Tuning a nanobody against an exo-alpha-sialidase

The starting design is a 122-residue nanobody that sits across several strands and neighboring loops of its target, an exo-alpha-sialidase from Rhodospirillales. Every effect described here comes from comparing predicted interfaces, so structures and outcomes alike are computed, not measured.

The target, possibly a single domain of the protein: MTIALVDGFFTEAGSSDQVSLKDRFNLSLHGNFTATVVLQRSFDRGVTWHAVEALTAPIQTTGDEPEAYVNYRLSCTSYTAGPVFYRLSQ

The starting nanobody: DVQLVESGGGSVQAGGSLRLSCAASGRTSSLYLMAWFRQAPGKEREFVVAIFVRSGTASYADSVKGRFTISVDNAKDTVYLQMNSLKPEDTAVYYCAAVTEERYPRNKFEYWGLGTQVTVSS

This is the structural model for those sequences.
């Protein structure tokens, strides 16, 4: 039943694959880490990215995207220790 | 290529202990991160613990902190998972996974074992 999923981990600064999300979606960060991960979205199919929220600790939460054709990704903008495990899905 | 073989699974009563092993073979000198995952019937695969092979630094899922301990024996290219105070909810097939230094970006596990069954009865 899941139609969109990006999962993986960070062991250095970088970005996840992107995924199109609409309505309610899951966001999971877990692990024992020191890093900054920014949830980002794009309105132009990945050309430009806008910060939605900066995350510095484990979290299990949801988001809600009212517009169609919006892409999301996670971007690790600073990394000291990890891994940082992530899941962005619906 | 790297091959991973799990062993040490079995059946125990709640409160018991088991020790899982994951033996790596092949091009093991470049192993970077190894992990245990588990999957119960009808559920998604769940993260349990990961360890950086060289430093020994480990990261545990909250549900197993304080009960499970991971270690690495670099001389044998083997990772161990000591599971104490086992609960029925720990029942699952346990999978070993690994990623090498050569993967770029190192963001997904490249190699997986076939799994070992752990059954905890109440």
């Amino acid at each position: 039943m899941t139609i969109a999923l990006v999962d993986g981990f960070f062991t250095e600064a970088g970005s996840s694959d992107q995924v199109s999300l609409k309505d309610r979606f899951n966001l999971s960060l877990h692990g024992n880490f020191t890093a900054t991960v920014v949830l980002q979205r794009s309105f132009d199919r990945g050309v430009t990215w806008h910060a939605v929220e900066a995350l510095t600790a484990p979290i299990q939460t949801t988001g809600d995207e009212p517009e169609a054709y919006v892409n999301y990704r996670l971007s690790c903008t600073s990394y000291t220790a990890g891994p940082v495990f992530y899941r962005l899905s619906q | 290529d790297v091959q991973l073989v799990e062993s040490g699974g079995g059946s125990v009563q709640a409160g018991g202990s088991l020790r899982l092993s994951c033996a790596a073979s092949g091009r093991t000198s470049s192993l970077y991160l190894m992990a245990w995952f588990r999957q119960a019937p009808g559920k998604e695969r769940e993260f349990v613990v990961a360890i950086f092979v060289r430093s020994g630094t480990a990261s545990y899922a909250d549900s197993v902190k304080g009960r499970f301990t991971i270690s690495v024996d670099n001389a044998k290219d083997t990772v161990y998972l000591q599971m104490n105070s086992l609960k029925p909810e720990d029942t699952a097939v346990y999978y070993c996974a690994a990623v090498t230094e050569e993967r770029y970006p190192r963001n997904k596990f490249e190699y997986w074992g076939l799994g070992t069954q752990v059954t905890v009865s109440s």

Numbering runs sequentially along each chain and follows no antibody scheme. The binder's Leu33, Phe47, Ala50, Phe52 and Phe109 cover a hydrophobic patch formed by the target's Phe9, Pro83 and Phe85. Nearby, binder Tyr32 rests on target Thr11, and Ser59 reaches the backbone of target Asn32. CDR3 makes polar contacts with the target's Asp7, Phe9 and Thr11, while framework Glu44 forms a salt bridge with target Arg87.

Each mutant is built from and compared with the best design so far, called the template.

The first mutation is S59R in CDR2, replacing the serine that hydrogen-bonds to the backbone of target Asn32. Taken on its own, it appears to disfavor binding in the prediction. The mutant has no reliable placement on the target, so the cause is uncertain, but arginine may be too large for a spot so near the target's backbone.

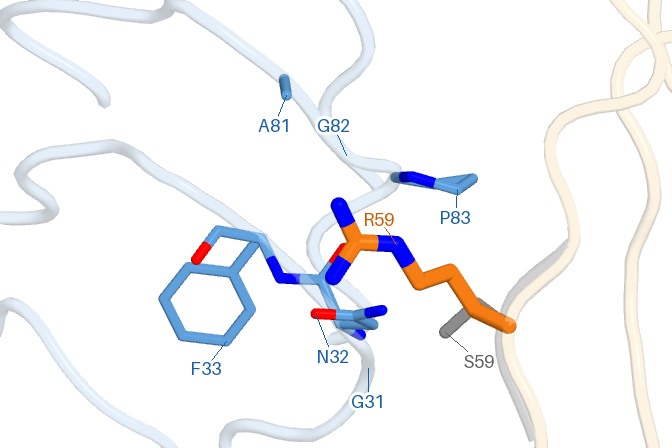
S59R laid onto the template's pose near target Gly31, Asn32 and Pro83, with the old side chain gray, the new one orange and target residues blue. In every panel, a dashed line is a polar contact in that particular model; only those that persist from model to model count as bonds in the text.

F52L, also in CDR2, removes a ring that lies against the target's Thr11, Gly82 and Pro83. Given this mutation, the binder is expected to bind worse. No dependable pose emerges. Leucine is still hydrophobic, which suggests that the ring's broad, flat shape matters.

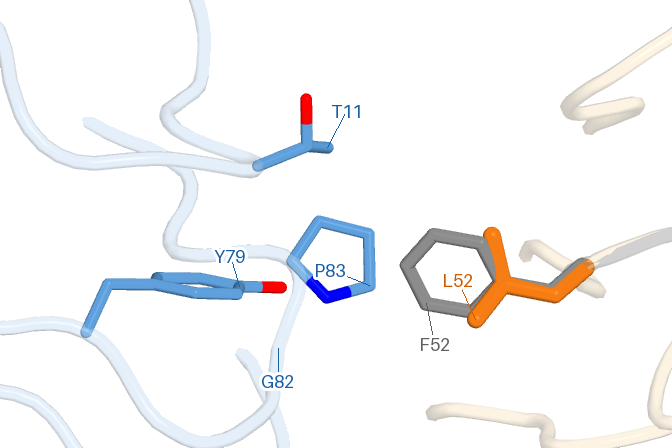
F52L laid onto the template's pose, with target Thr11, Tyr79, Gly82 and Pro83.

In CDR3, Asn107 shares a backbone-to-backbone hydrogen bond with target Phe9, and N107Y gives it an aromatic side chain. Set against the template, this mutant is predicted to underperform. Its docking is uncertain. Tyrosine could in principle keep the backbone bond, so the trouble may be fitting a rigid ring beside the target's strand.

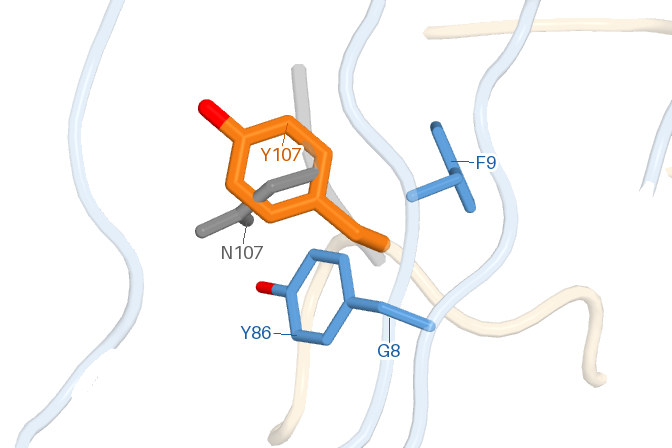
N107Y with target Gly8, Phe9 and Tyr86.

N107R puts a long, charged side chain on that same backbone partner of target Phe9. Once it is in the sequence, predicted affinity is lower. Again the complex cannot be placed with confidence. Arginine is flexible, but its length or charge may not suit the space.

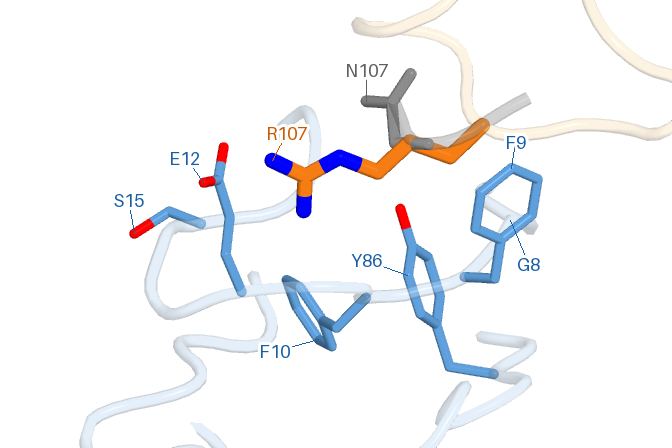
N107R with target Phe9, Phe10, Glu12, Ser15 and Tyr86.

A50H changes the small CDR2 alanine that touches target Phe85. In the model, this makes the nanobody bind worse. There is no trustworthy pose to inspect, though a larger, polar ring could plausibly crowd the hydrophobic patch.

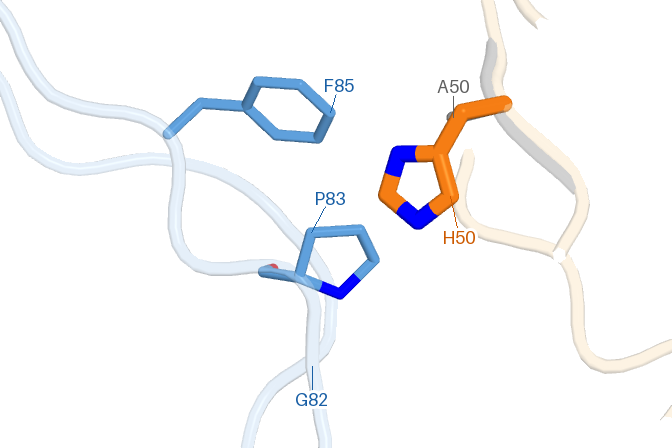
A50H laid onto the template's pose, with target Gly82, Pro83 and Phe85.

Y32D replaces the CDR1 tyrosine resting on target Thr11 with a short acid. After this mutation, the binder is predicted to hold on more loosely than the template does. Its position is left unresolved. Aspartate probably cannot cover the threonine as the ring does.

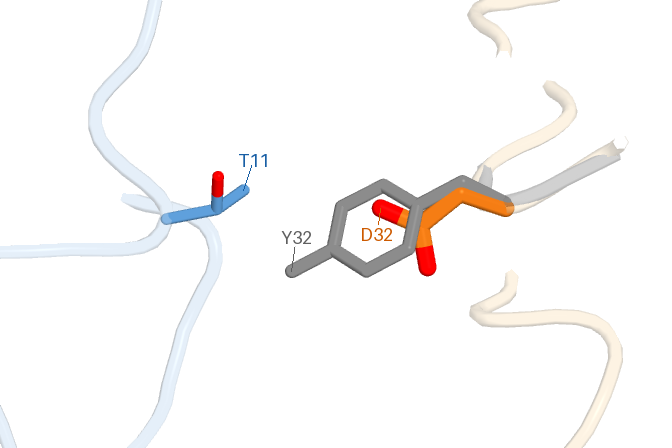
Y32D laid onto the template's pose beside target Thr11.

Y104F takes the hydroxyl off a CDR3 tyrosine that only grazes target Glu12. By itself, it appears neutral for predicted binding. The phenylalanine makes no lasting contact with the target, suggesting that the hydroxyl contributes little in this setting. The template keeps its tyrosine.

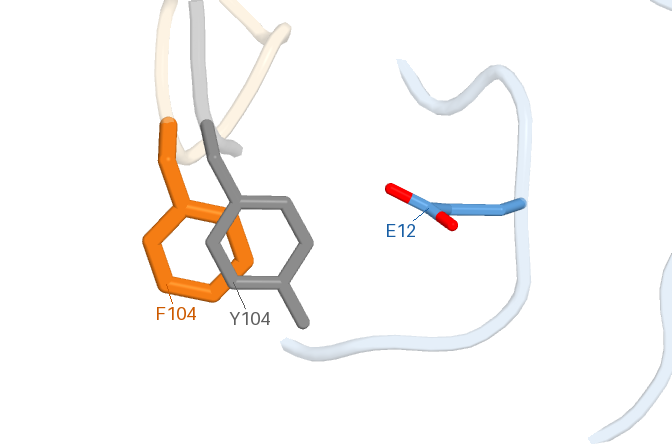
Y104F beside target Glu12.

F109Q puts an amide in place of the CDR3 ring that lies against target Phe9 and Phe85. With it, the model says, the nanobody will likely bind worse. No convincing arrangement is found. A polar side chain is presumably a poor substitute in this aromatic cluster.

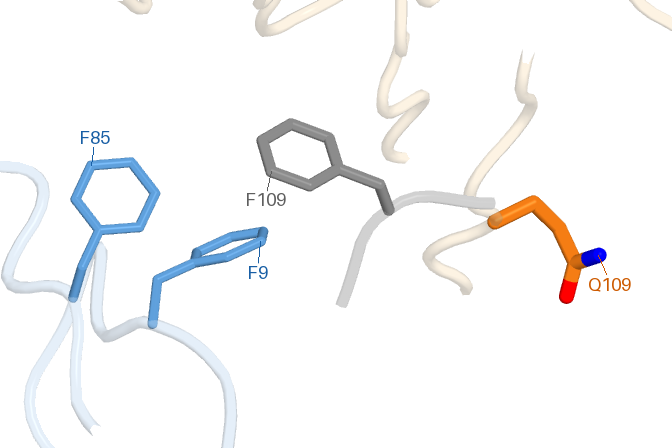
F109Q laid onto the template's pose, with target Phe9 and Phe85.

Y32T exchanges the tyrosine on target Thr11 for a small, uncharged residue that also has a hydroxyl. The mutant falls behind the template in the computed comparison, and its binding mode is unclear. Since threonine and aspartate both lose ground, the missing tyrosine seems a better explanation than charge alone.

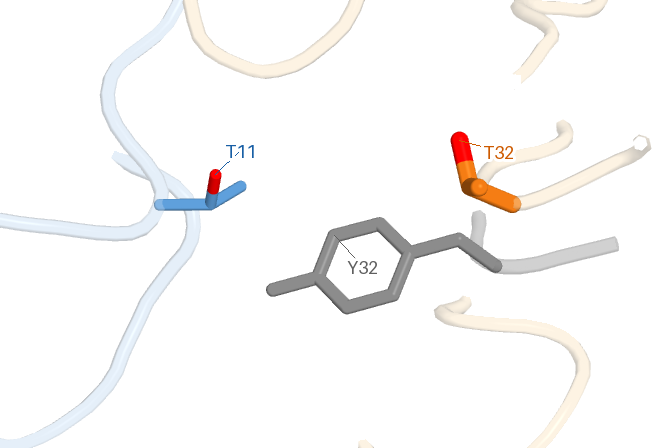
Y32T beside target Thr11.

N107Q lengthens the asparagine paired with target Phe9 by one methylene group. With this mutation in place, predicted affinity is much higher, and the mutant becomes the template. Gln107 keeps the backbone bond, nestles against the target's Phe9, Phe10 and Tyr86, and hydrogen-bonds to Tyr86 and the backbone of Ser15. Elsewhere, binder Arg106 gains a salt bridge with target Glu12, and binder Ala50 loses touch with target Phe85.

The extra length probably carries the amide to partners that asparagine cannot reach, without the bulk of tyrosine or arginine. A position that was attached only through its backbone now uses its side chain too.

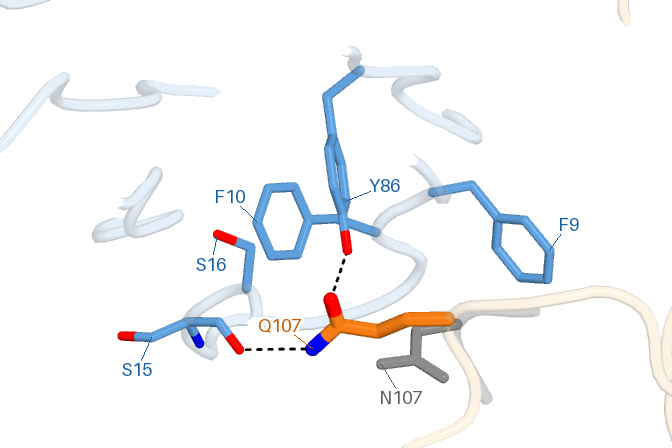
N107Q with target Phe9, Phe10, Ser15, Ser16 and Tyr86.

P105K changes a CDR3 proline that has no consistent contact with the target. The mutation makes the nanobody bind better in the prediction, and it joins N107Q in the template. Lys105 forms a salt bridge with target Glu12, while Arg106 gives up its own. Binder Tyr104 now lies against Glu12 and hydrogen-bonds to it, and Lys108 adds a hydrogen bond to the backbone of target Asp7.

Because one salt bridge replaces another, the new charge may be only part of the benefit. Removing proline's backbone constraint may also let the loop settle more closely.

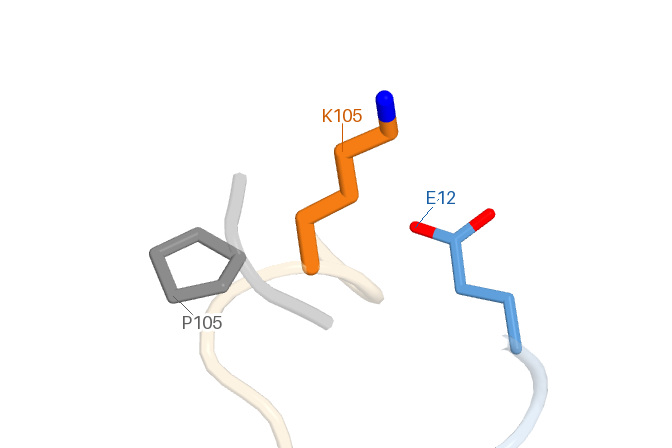
P105K beside target Glu12.

L33W places tryptophan in CDR1, where leucine fits against target Phe9 and Pro83. Afterward, the binder's modelled grip is far looser than the template's. The prediction settles on no clear pose. The likeliest reading is that the double ring needs more room than this site offers.

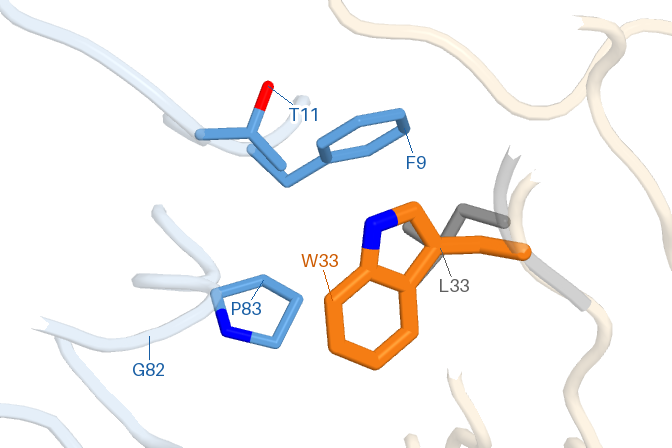
L33W with target Phe9, Thr11, Gly82 and Pro83.

Y32E replaces a tyrosine that, in the current template, both leans on target Thr11 and hydrogen-bonds to it. Taken alone, the mutation appears to strongly disfavor binding in the model, and no reliable complex results. Glutamate reaches farther than aspartate, but it presumably still cannot stand in for the ring and its hydroxyl.

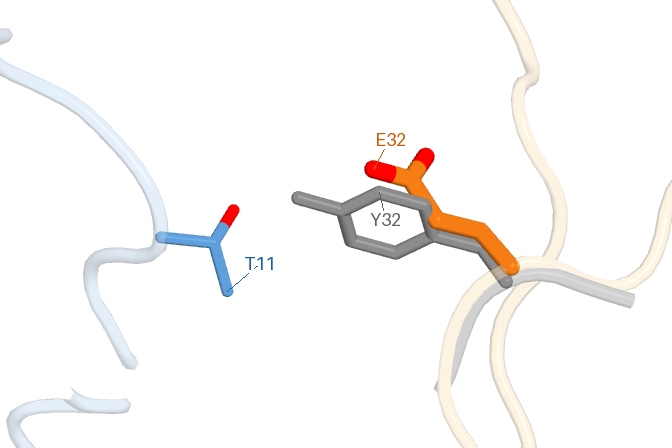
Y32E beside target Thr11.

K108R swaps one positive residue for another in CDR3, where lysine has a salt bridge with target Asp7 and a hydrogen bond to its backbone. Given arginine, the binder is expected to bind about the same. Arg108 leaves Asp7 and pairs with target Asp17, apparently an even trade. Lysine stays in the template.

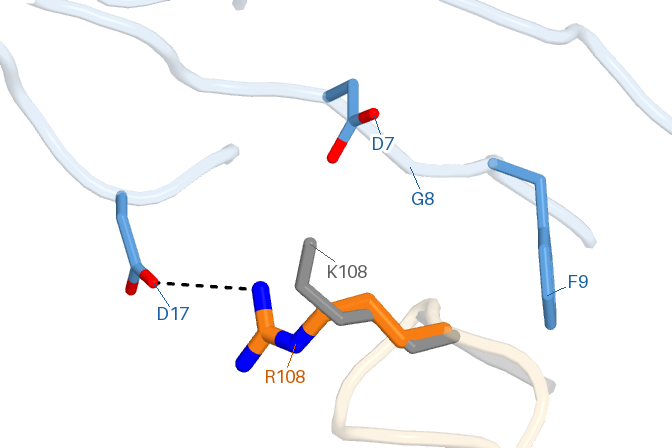
K108R with target Asp7, Gly8, Phe9 and Asp17.

L33F tries a single aromatic ring in place of the leucine on target Phe9 and Pro83. Against the template, it is predicted to underperform badly. Yet the ring keeps both partners and adds target Phe85, and binder Val99 now touches target Phe9. These contacts do not explain the loss. Together with L33W, the result suggests that aromatic bulk fits poorly here, even when it touches more of the target.

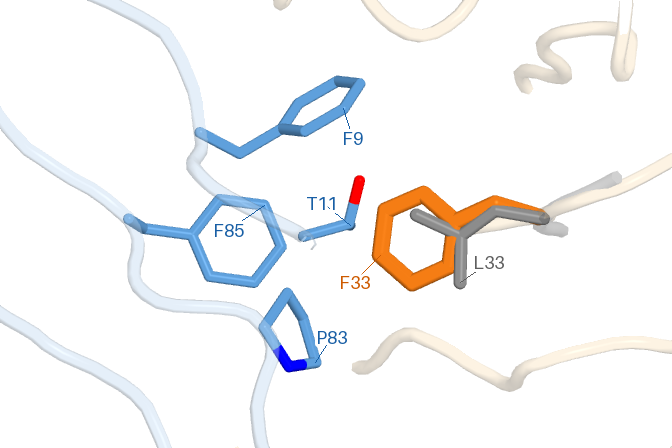
L33F with target Phe9, Thr11, Pro83 and Phe85.

Q107S shortens the glutamine that engages the target's Phe9, Phe10, Ser15 and Tyr86. Once serine is there, computed affinity is much lower. Only a hydrogen bond to the Phe9 backbone remains. This supports the idea that the position needs a particular reach, with serine and asparagine too short and tyrosine and arginine too large.

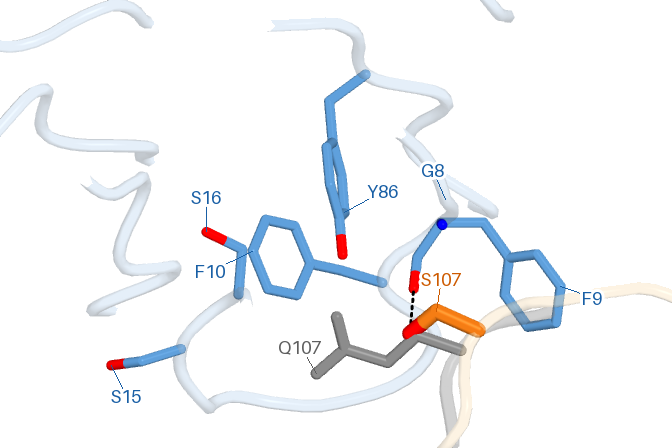
Q107S with target Phe9, Phe10, Ser15 and Tyr86.

F52L is now made in the template carrying Lys105 and Gln107, again removing the ring over target Thr11, Gly82 and Pro83. It makes the modelled binding far worse. Leu52 merely brushes Thr11, and binder Ala50 loses the contact it has with target Pro83 in this template. New contacts from binder Val99 to target Phe9 and from binder Gln107 to target Tyr86 do not make up the difference. The ring seems to be needed with either version of CDR3.

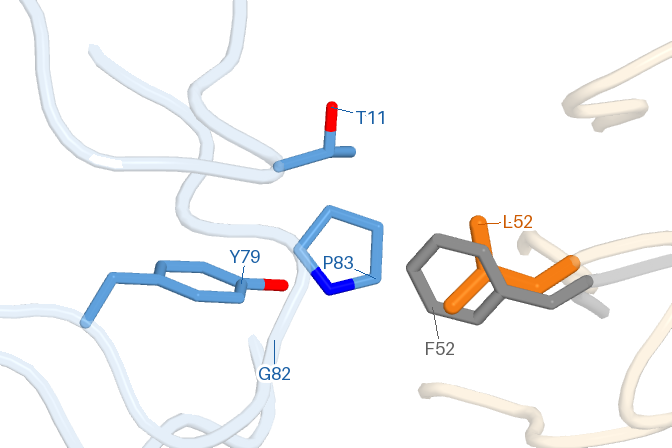
F52L with target Thr11, Tyr79, Gly82 and Pro83.

Y32W offers a larger aromatic where tyrosine covers and hydrogen-bonds to target Thr11. After the swap, the binder is expected to hold on far more loosely than the template. Trp32 hardly meets Thr11, and binder Ala50 slips off target Pro83, although Lys105 gains packing against target Glu12. An aromatic ring alone seems insufficient, so tyrosine's shape and hydroxyl placement probably both count.

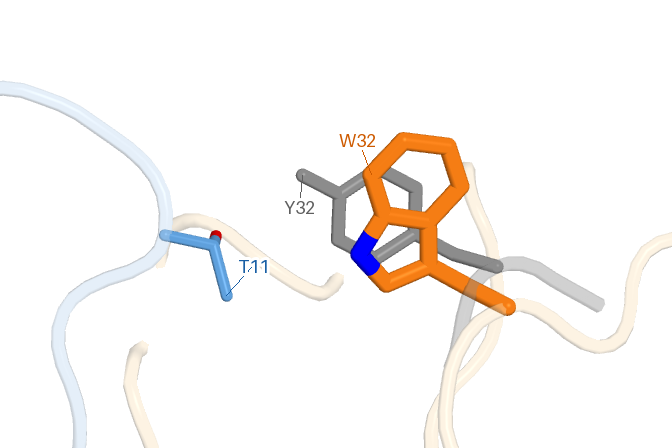
Y32W beside target Thr11.

S59T adds a methyl group to the serine bonded to the backbone of target Asn32. On its own, it appears to weaken predicted binding. Thr59 retains the hydrogen bond and also presses against Asn32, so the contacts give no clear reason. As with arginine, there may be little room for anything larger than serine.

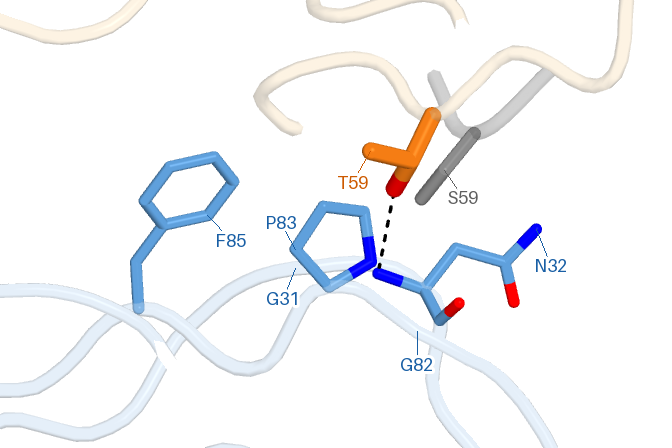
S59T with target Gly31, Asn32, Pro83 and Phe85.

The best design overall carries N107Q and P105K. It has a confidently modelled interface and is predicted to bind far better than the starting nanobody.

Its sequence: DVQLVESGGGSVQAGGSLRLSCAASGRTSSLYLMAWFRQAPGKEREFVVAIFVRSGTASYADSVKGRFTISVDNAKDTVYLQMNSLKPEDTAVYYCAAVTEERYKRQKFEYWGLGTQVTVSS

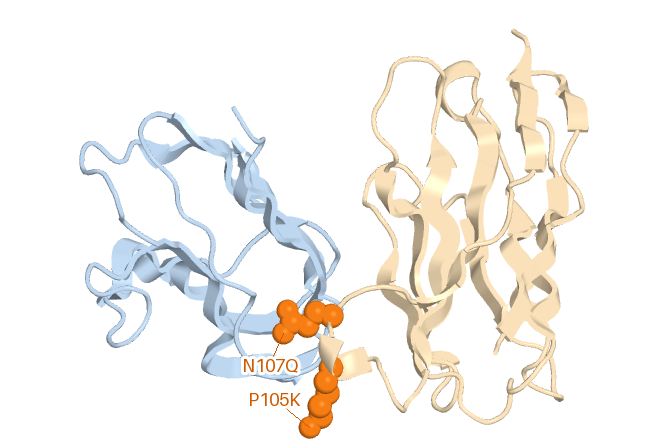
The whole final complex, with the target pale blue, the binder pale orange and the mutated side chains Lys105 and Gln107 as orange spheres.

Against this target, the predictions favor a closely fitted hydrophobic cover for Phe9, Pro83 and Phe85. On the binder, that means leucine at 33, a small alanine at 50, and phenylalanine at 52 and 109. Beside them, tyrosine at 32 suits target Thr11, and serine at 59 suits the backbone of target Asn32. Framework Phe47 and Glu44 keep their contacts in the final design, but neither was varied.

The predicted gains lie in CDR3. Glutamine at 107 pairs with the backbone of target Phe9 while reaching Phe10, Ser15 and Tyr86, and lysine at 105 meets target Glu12 alongside binder Tyr104. Position 108 accepts lysine or arginine, each finding an aspartate on the target.

The predictions argue against enlarging binder positions 33, 50 and 59, replacing Tyr32, giving up the rings at 52 and 109, or putting a very short or bulky residue at 107. They favor keeping that fitted core and giving CDR3 polar side chains just long enough to reach the target groups beside it.